Engineer: An arginine on one of the target's strands has several binder side chains gathered around it. The target is phosphoglycerate dehydrogenase from Halobacteria, possibly just one domain, and the binder is a 63-residue minibinder.

Target: MTNTDPIRRLGVYDWGTHPCPASALSDELAGSDLEVDVCDLDTVDEFDGVVTVYHHDEFLNAVDWVHTIRSGYDDFPLDAYEERGVIVTNSTGIAGDLVAESAIGLLCMLAKGFHRFRDAQAEHEWGRLPWRRPFELGESTACIVGLGQIGSSVAARAGVLGMDVTGVDVRPVSTLGLDRIHDVETLTDAVRDARFVVLTTPLNDATHGLVDAEVLAAMRDDAFVVNVSRGAIVDEDALEAALDTGEIAGAALDVFETEPLPEGSPLWDMEEVIVTPHAAAQSVTYGERVARLIETNVGRFDHGAEPWNRVV

Starting binder: MYVIIVFRWKKNSGGTESIYAVARLLPIYNALEDYFRKNGLEDDPEARELLRRILEEMQRIAS

Computed backbone of the complex, before any changes:
């Protein structure tokens, strides 16, 4: 077990306002024994640890601990941190219910066509959808791809709404003989009956491009894709083609292969598509949730314990 | 390349408790699988049987 000295001075790097303001997190962390200040790259070396969104090279030789307020850390040079004895932790697990609630909201919007009514409102149109178009979530099947904290939270909520749930755990082939134990079902089989395919799995070599033209072609033509995890899980060209030809009925996308979504993307113009700006975890409580994790880890450092969510 | 494990919950089949039970068991299954792989037990009949039994129990919980 690798320990560090107690953390007494914590810098909050001034990343701006997304997913919450750095100053709001700093305010949440104000406590009796912990000195917390907003910092920049010139002052970060004055602190024992730093809280950030993204990696900055200045952190490598400045602090004993780096905490990212996100769950993702693919921009972090983990080997370099390990070489320097700097502990890195992330925020996995703080926002699973937030993302799940956003996903359920998106399911409701797709099922009821609220996005279409909102578009009609902007044109002052009193336009109902065709009588067969709106439907209820109950009795429908949701295929939830990923059964981590986000995916299980979506699955549970879908179940409460009366849906059948198919849960999918995606694994690389290199795991212990998994294809011999579990080789009877493919992703195309799993999505075949689903009205919604909801993507909640992390992005890795096994999940990159997971939802491709073959998977989309296997889906019902009245089904929807909902992506609240990472854009590259879906082959975006294949998705655009499937939407354009009516192979699937629509999509709700919080994430994209390139973010911000480029101005020229046809996804902006598809009325069957809901676009949100990587905001599924956005909440007034985000800073509070991160602060509780940080405070827990500060306490664990004081006792010589392994911090939660250690990635280095 | 990937493989999948599939779990199915029919409406009214076990509610939220069984979904969360499976979600808590998956990391345990993963930890055992990783332990066996790291220790050269990929083809050990007892290791494979233990993983199979845990998976069957997760799928039974989900049914």
């Amino acid at each position: 077990m690798t320990n560090t000295d107690p953390i007494r001075r914590l810098g909050v790097y001034d990343w701006g306002t997304h997913p919450c303001p750095a100053s709001a997190l700093s305010d949440e962390l104000a406590g009796s024994d912990l000195e917390v200040d907003v910092c920049d790259l010139d002052t970060v070396d004055e602190f024992d640890g730093v809280v950030t969104v993204y990696h900055h090279d200045e952190f490598l030789n400045a602090v004993d601990w780096v905490h990212t307020i996100r769950s993702g850390y693919d921009d972090f040079p983990l080997d370099a941190y390990e070489e320097r004895g700097v502990i890195v932790t992330n925020s996995t697990g703080i926002a699973g219910d937030l993302v799940a609630e956003s996903a359920i909201g998106l399911l409701c919007m797709l099922a009821k066509g609220f996005h279409r009514f909102r578009d009609a409102q902007a044109e002052h149109e009193w336009g109902r959808l065709p009588w067969r178009r709106p439907f209820e979530l109950g009795e429908s099947t949701a295929c939830i791809v990923g059964l981590g904290q986000i995916g299980s939270s979506v699955a549970a909520r879908a179940g409460v709404l009366g849906m059948d749930v198919t849960g999918v755990d995606v694994r690389p082939v290199s795991t212990l003989g998994l294809d011999r134990i579990h080789d009877v079902e493919t992703l195309t089989d799993a999505v075949r009956d689903a009205r919604f395919v909801v993507l909640t799995t992390p992005l890795n070599d096994a999940t990159h491009g997971l939802v491709d033209a073959e998977v989309l072609a296997a889906m019902r033509d009245d089904a929807f894709v909902v992506n609240v995890s990472r854009g590259a899980i879906v082959d975006e060209d294949a998705l655009e083609a499937a939407l354009d030809t009516g192979e699937i009925a629509g999509a709700a996308l919080d994430v994209f292969e390139t973010e911000p979504l480029p101005e020229g993307s046809p996804l902006w113009d598809m009325e069957e598509v809901i676009v949100t700006p990587h905001a599924a975890a956005q909440s007034v409580t985000y800073g509070e949730r991160v602060a509780r994790l940080i405070e827990t880890n500060v306490g664990r450092f004081d006792h010589g314990a392994e911090p939660w969510n250690r990635v280095v | 390349m990937y493989v999948i494990i599939v779990f199915r919950w029919k409406k009214n089949s076990g509610g939220t408790e069984s979904i969360y039970a499976v979600a808590r068991l998956l990391p345990i299954y993963n930890a055992l699988e990783d332990y066996f792989r790291k220790n050269g037990l990929e083809d050990d009949p007892e290791a494979r049987e233990l993983l199979r039994r845990i998976l069957e129990e997760m799928q039974r919980i989900a049914s």

How do they meet?

Analyst: Every structure and outcome here comes from computation, with no assay behind it. That arginine is the target's R171. All the target residues we discuss are numbered above 100, and lower numbers belong to the binder. The binder's strand pairs with the target's through backbone hydrogen bonds from V165 to V173. Its first helix lies against S152, S153 and A156, then brings Y29, N30 and E33 to R171.

Engineer: What does Y2E/F7R/Y20E/A23E do?

Analyst: It is predicted to be severely damaging, and no reliable binding pose emerges. In the starting design, Y2 rests on V170, L187 and L210, F7 on L147, and Y20 on the target helix, while A23 grazes L147 and S152. Putting charges against these largely nonpolar surfaces is probably costly, though no single swap can be blamed.

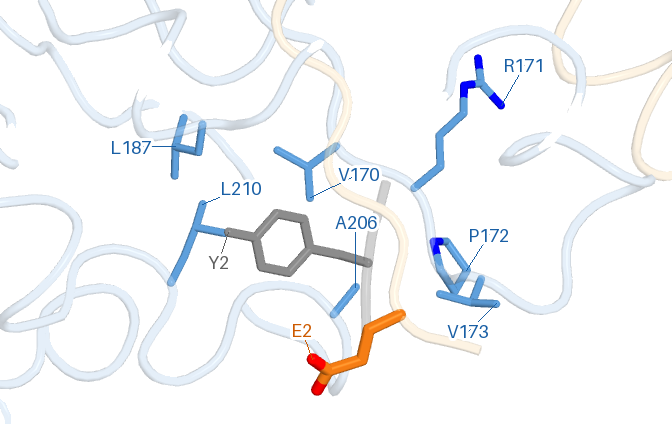
Y2E near target V170, L187 and L210, with the old side chain gray, the new one orange and target residues blue. Each close-up shows one of several predicted models, with close polar atoms joined by dashes; the description keeps to bonds found in a majority of the models.

Engineer: And M1G/F7I/N30D/L55E?

Analyst: This variant is also predicted to be very damaging. M1 contacts V173, N30 hydrogen-bonds to R171, and L55 brushes I181. The branched isoleucine may cover L147 less well than the F7 ring, but without a dependable pose that is conjecture.

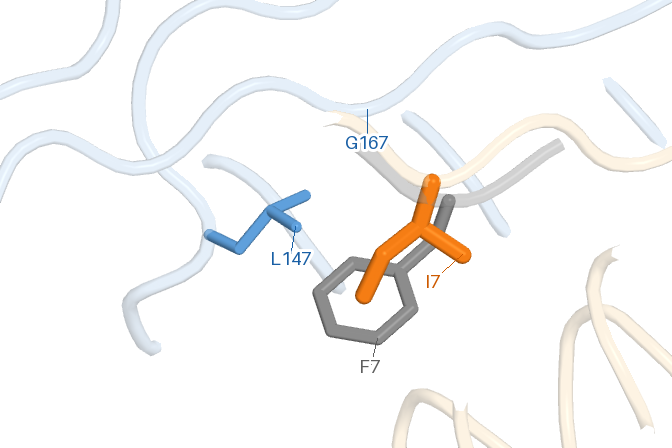
F7I beside target L147 and G167.

Engineer: How does L26H/Y29I/L55Q fare?

Analyst: The prediction is heavy damage, with the binder's placement left uncertain. L26 sits on L147 and D169, and Y29 lies against R171. Histidine makes the first contact more polar, isoleucine removes the ring from the second, and glutamine changes a marginal contact with I181. Their effects can't be separated.

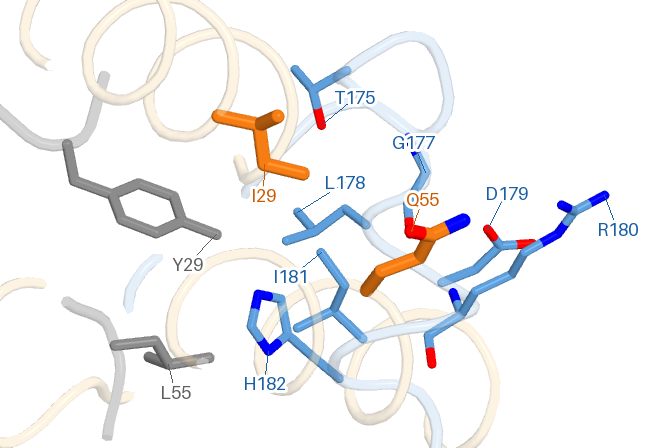
L55Q and Y29I with target T175, L178 and I181.

Engineer: What about W9F/Y29W?

Analyst: The pair is predicted to be advantageous and becomes the incumbent, the best design so far. In the loop after the strand, F9 keeps the packing and backbone hydrogen bond that W9 makes with V165. W29 still covers R171 and also reaches T175 and L178, so the broader ring may help. Elsewhere, E33 gains contacts with T175 and the L176 backbone, K11 trades a backbone hydrogen bond at D164 for one to G162, and I19 loses A156. Either swap could be responsible.

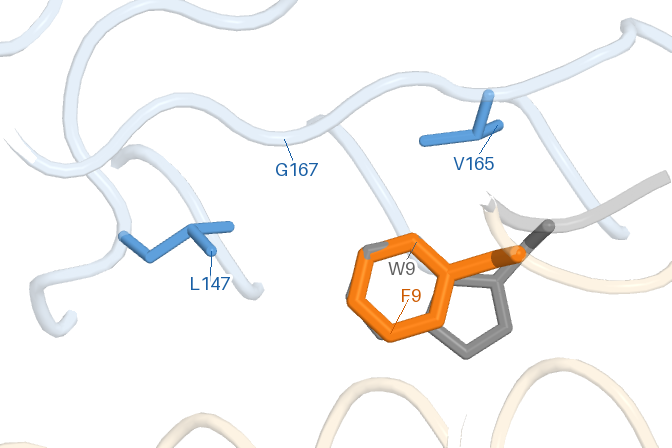
W9F with target L147, V165 and G167.

Engineer: What happens with V3R/N30D/R37E?

Analyst: It is predicted to be advantageous, and all three swaps carry forward. On the strand, R3 keeps the backbone bond to R171 and exchanges valine's packing on R171 and L178 for a salt bridge with D179. D30 turns a hydrogen bond to R171 into a salt bridge. R37 only skims S174, and E37 has no consistent partner in this variant. Better charge pairing is a plausible explanation. It also shows that N30D, part of an earlier damaging variant, can fit this interface.

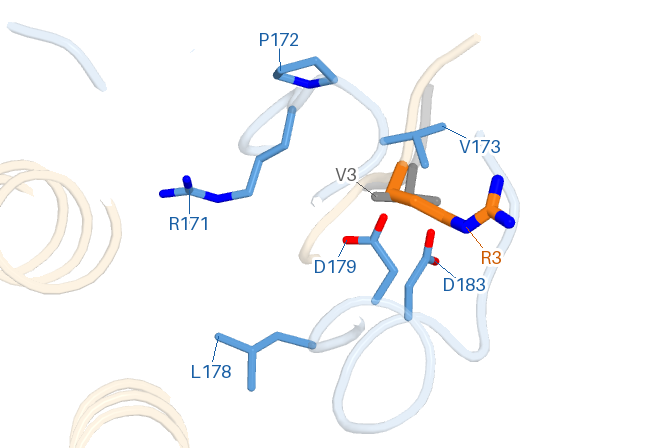
V3R with target R171, L178 and D179.

Engineer: And Y2K/I5W/F7K/L26N?

Analyst: Those swaps are predicted to be badly damaging, leaving no trustworthy pose. Lysines replace the rings on L187 and L147, and asparagine replaces the leucine that also covers L147. Tryptophan adds bulk where I5 pairs with D169 and leans on R171. Lost hydrophobic cover is a likely cause, and crowding could contribute.

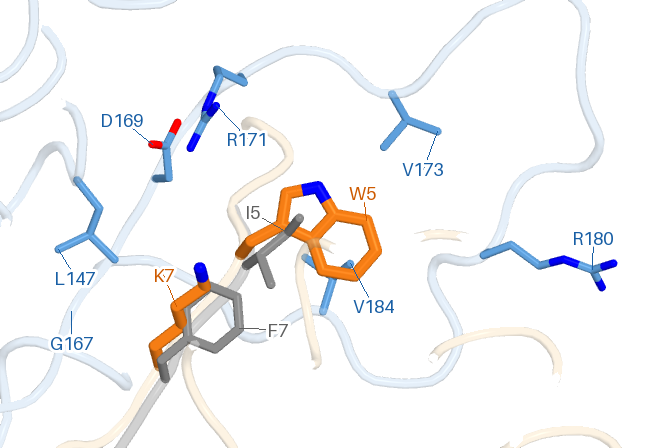
I5W and F7K with target L147, D169 and R171.

Engineer: Where does M1G/G15Q/W29Y/D43G land?

Analyst: It is predicted to be advantageous and takes over as the incumbent. G1, like M1 just before it, only brushes P172 and V173. Q15 adds faint contact with G159 and V165, and position 43 stays clear of the target. Y29 keeps R171 but gives up L178, so tryptophan's extra reach appears dispensable. R3 gains a hydrogen bond to the P172 backbone, yet like charges also draw close: R3 to R171, and D30 to D169. These contacts don't clearly explain the gain.

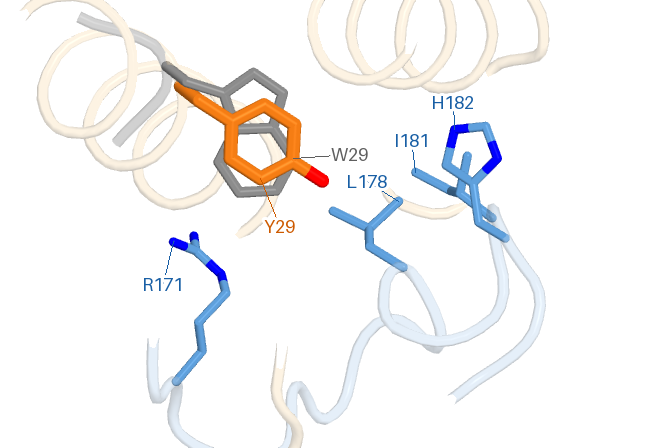
W29Y with target R171 and L178.

Engineer: What does I4R/T16N do?

Analyst: The variant is predicted to be strongly damaging. I4 nestles among V168, V170, E185, T186 and L187, whereas R4 retains only V168. Its neighbour Y2 also loses V170, L187 and L210 and settles on P172. On the helix, N16 packs on A156, which T16 merely grazes. I suspect the long, charged arginine unsettles the patch shared by positions 2 and 4, although it isn't tested alone.

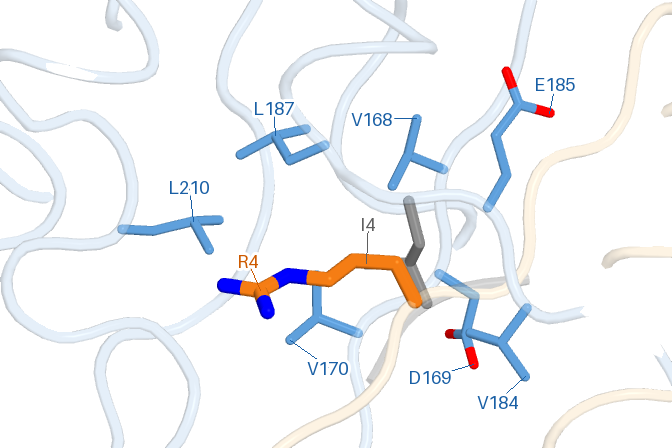
I4R with target V168, V170, E185 and L187.

Engineer: And I4E/V6Y/L55M?

Analyst: Here the predicted damage is large, and no convincing pose remains. Glutamate would bring a negative charge into the I4 site, close to E185. Tyrosine is much bigger than V6, which also rests on E185. L55M is a milder change where the second helix meets H182. Both charges tried at position 4 accompany large losses, consistent with a preference for a nonpolar side chain.

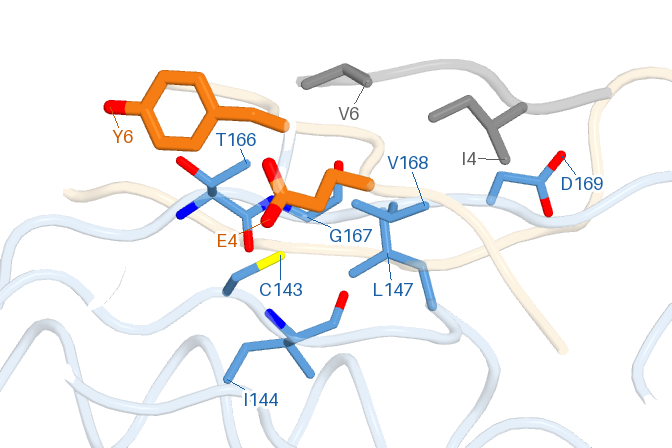
I4E and V6Y with target T166, V168 and D169.

Engineer: How about Y2F/F9L/L26F?

Analyst: Together they are predicted to be highly damaging, with no secure placement. Y2, which now touches A206 too, loses its hydroxyl. Position 9 loses its ring on V165, and position 26 gains one against L147 and D169. All stay hydrophobic, so shape may matter as well as polarity, but the contacts don't identify a cause.

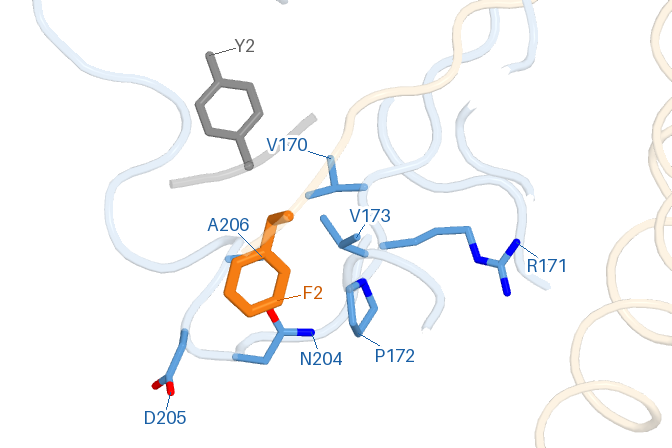
Y2F with target V170, P172 and A206.

Engineer: What comes of R3S/I4M/K11M/L55P?

Analyst: A steep loss: the set is predicted to be damaging, and the pose becomes unreliable. Serine is too short to match R3's reach to D179. Methionine lacks the branched shape of I4 and cannot replace K11's salt bridges with E139 and D164. Proline may also distort the helix beside H182.

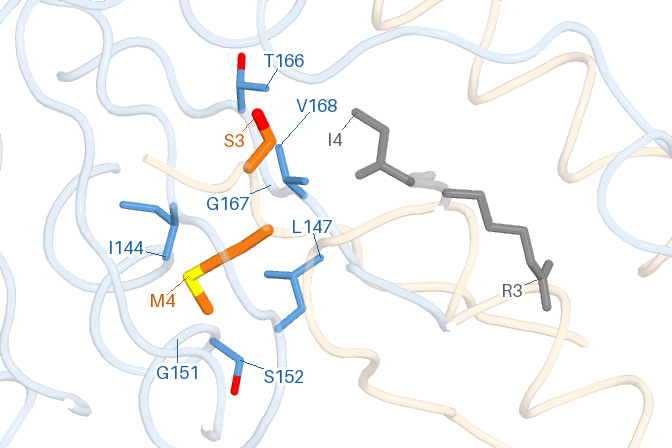
I4M and R3S with target T166, G167 and V168.

Engineer: And E42I/R48P?

Analyst: This pair is predicted to be severely damaging, again without a credible pose. E42, in a binder loop, touches L176, and R48, in the second helix, lies on L178. Proline cannot donate the backbone hydrogen bond a helix uses, so the harm may come through the binder's fold. E42I could contribute too.

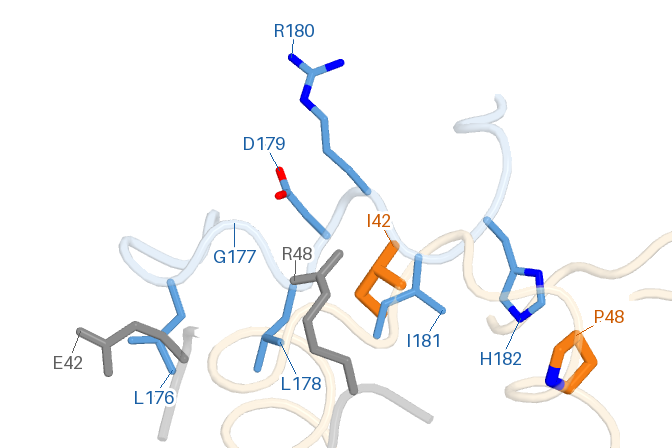
R48P and E42I with target L176 and L178.

Engineer: What about I19V/L55E?

Analyst: It is predicted to be damaging, though less drastically. V19 still touches S152 and A155, and E55 keeps L55's packing on H182 while adding a hydrogen bond. The contacts don't explain the decline. Valine may fill the space less well, or the binder may miss its leucine, but an added hydrogen bond doesn't guarantee a better design.

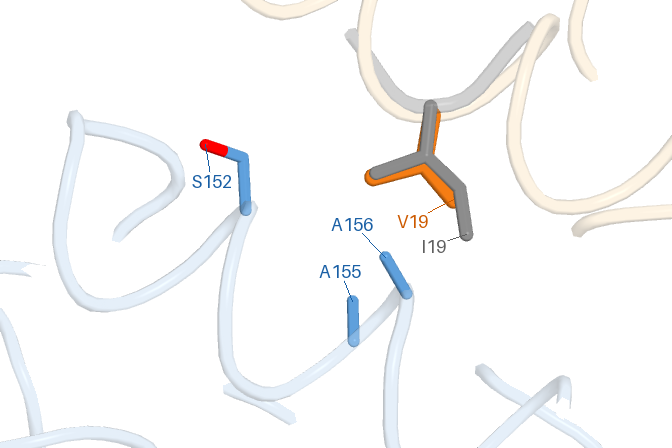
I19V with target S152, A155 and A156.

Engineer: How does R3Y/I4V/E33R/E42K fare?

Analyst: The combination is predicted to be very damaging, and its pose is unresolved. E33R replaces a salt bridge to R171 with a like charge, an obvious suspect. Meanwhile, Y3 removes the positive charge near D179, V4 offers less bulk to the V168 and L187 patch, and K42 reverses the charge beside L176.

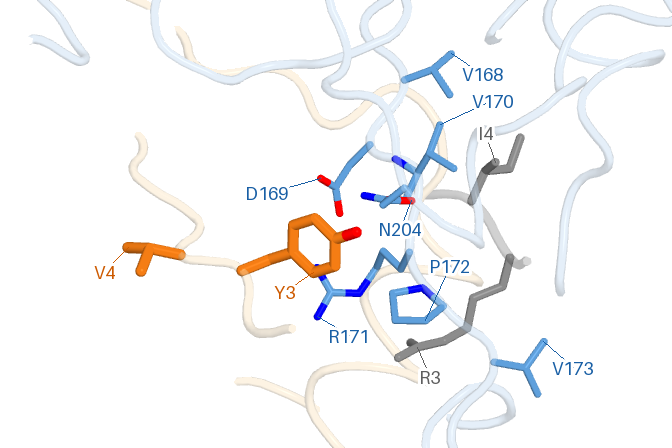
R3Y and I4V with target V168, V170 and R171.

Engineer: Which design comes out best overall?

Analyst: The incumbent, which carries M1G/V3R/W9F/G15Q/N30D/R37E/D43G relative to the start, with tyrosine restored at position 29. It is predicted to be far better than the starting design, with a confidently modelled interface.

Final binder: GYRIIVFRFKKNSGQTESIYAVARLLPIYDALEDYFEKNGLEGDPEARELLRRILEEMQRIAS

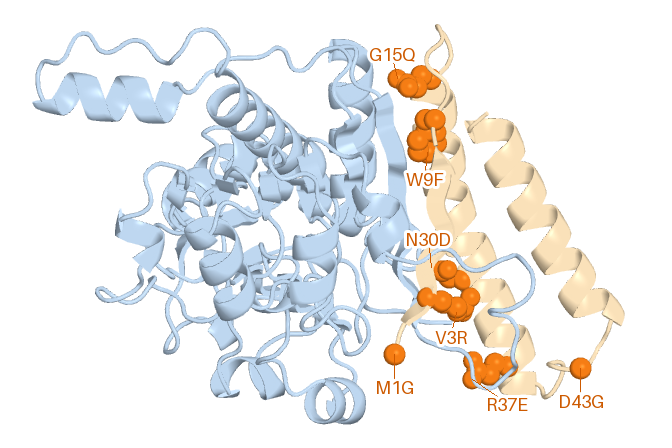
The final complex, with the target pale blue, the binder pale orange and side chains that differ from the start as orange spheres.

Engineer: So what does this target want from a binder?

Analyst: The predictions favor a strand paired along target V165 to R171, with hydrophobic cover alongside. That means Y2 and I4 on the V170 and L187 patch, F7 and L26 on L147, a ring at position 9 on V165, and I19 and Y20 against the target helix. Around R171 they favor an aromatic at 29 and acids at 30 and 33. Positive side chains suit position 3 near D179, position 8 near E185, and position 11 near E139 and D164.

They disfavor charges at 2, 4 and 7, polar replacements for L26, a positive charge at 33, and proline in the second helix. Even conservative swaps at the packed positions deserve caution. Because every variant combines swaps, each preference for a single position remains an inference.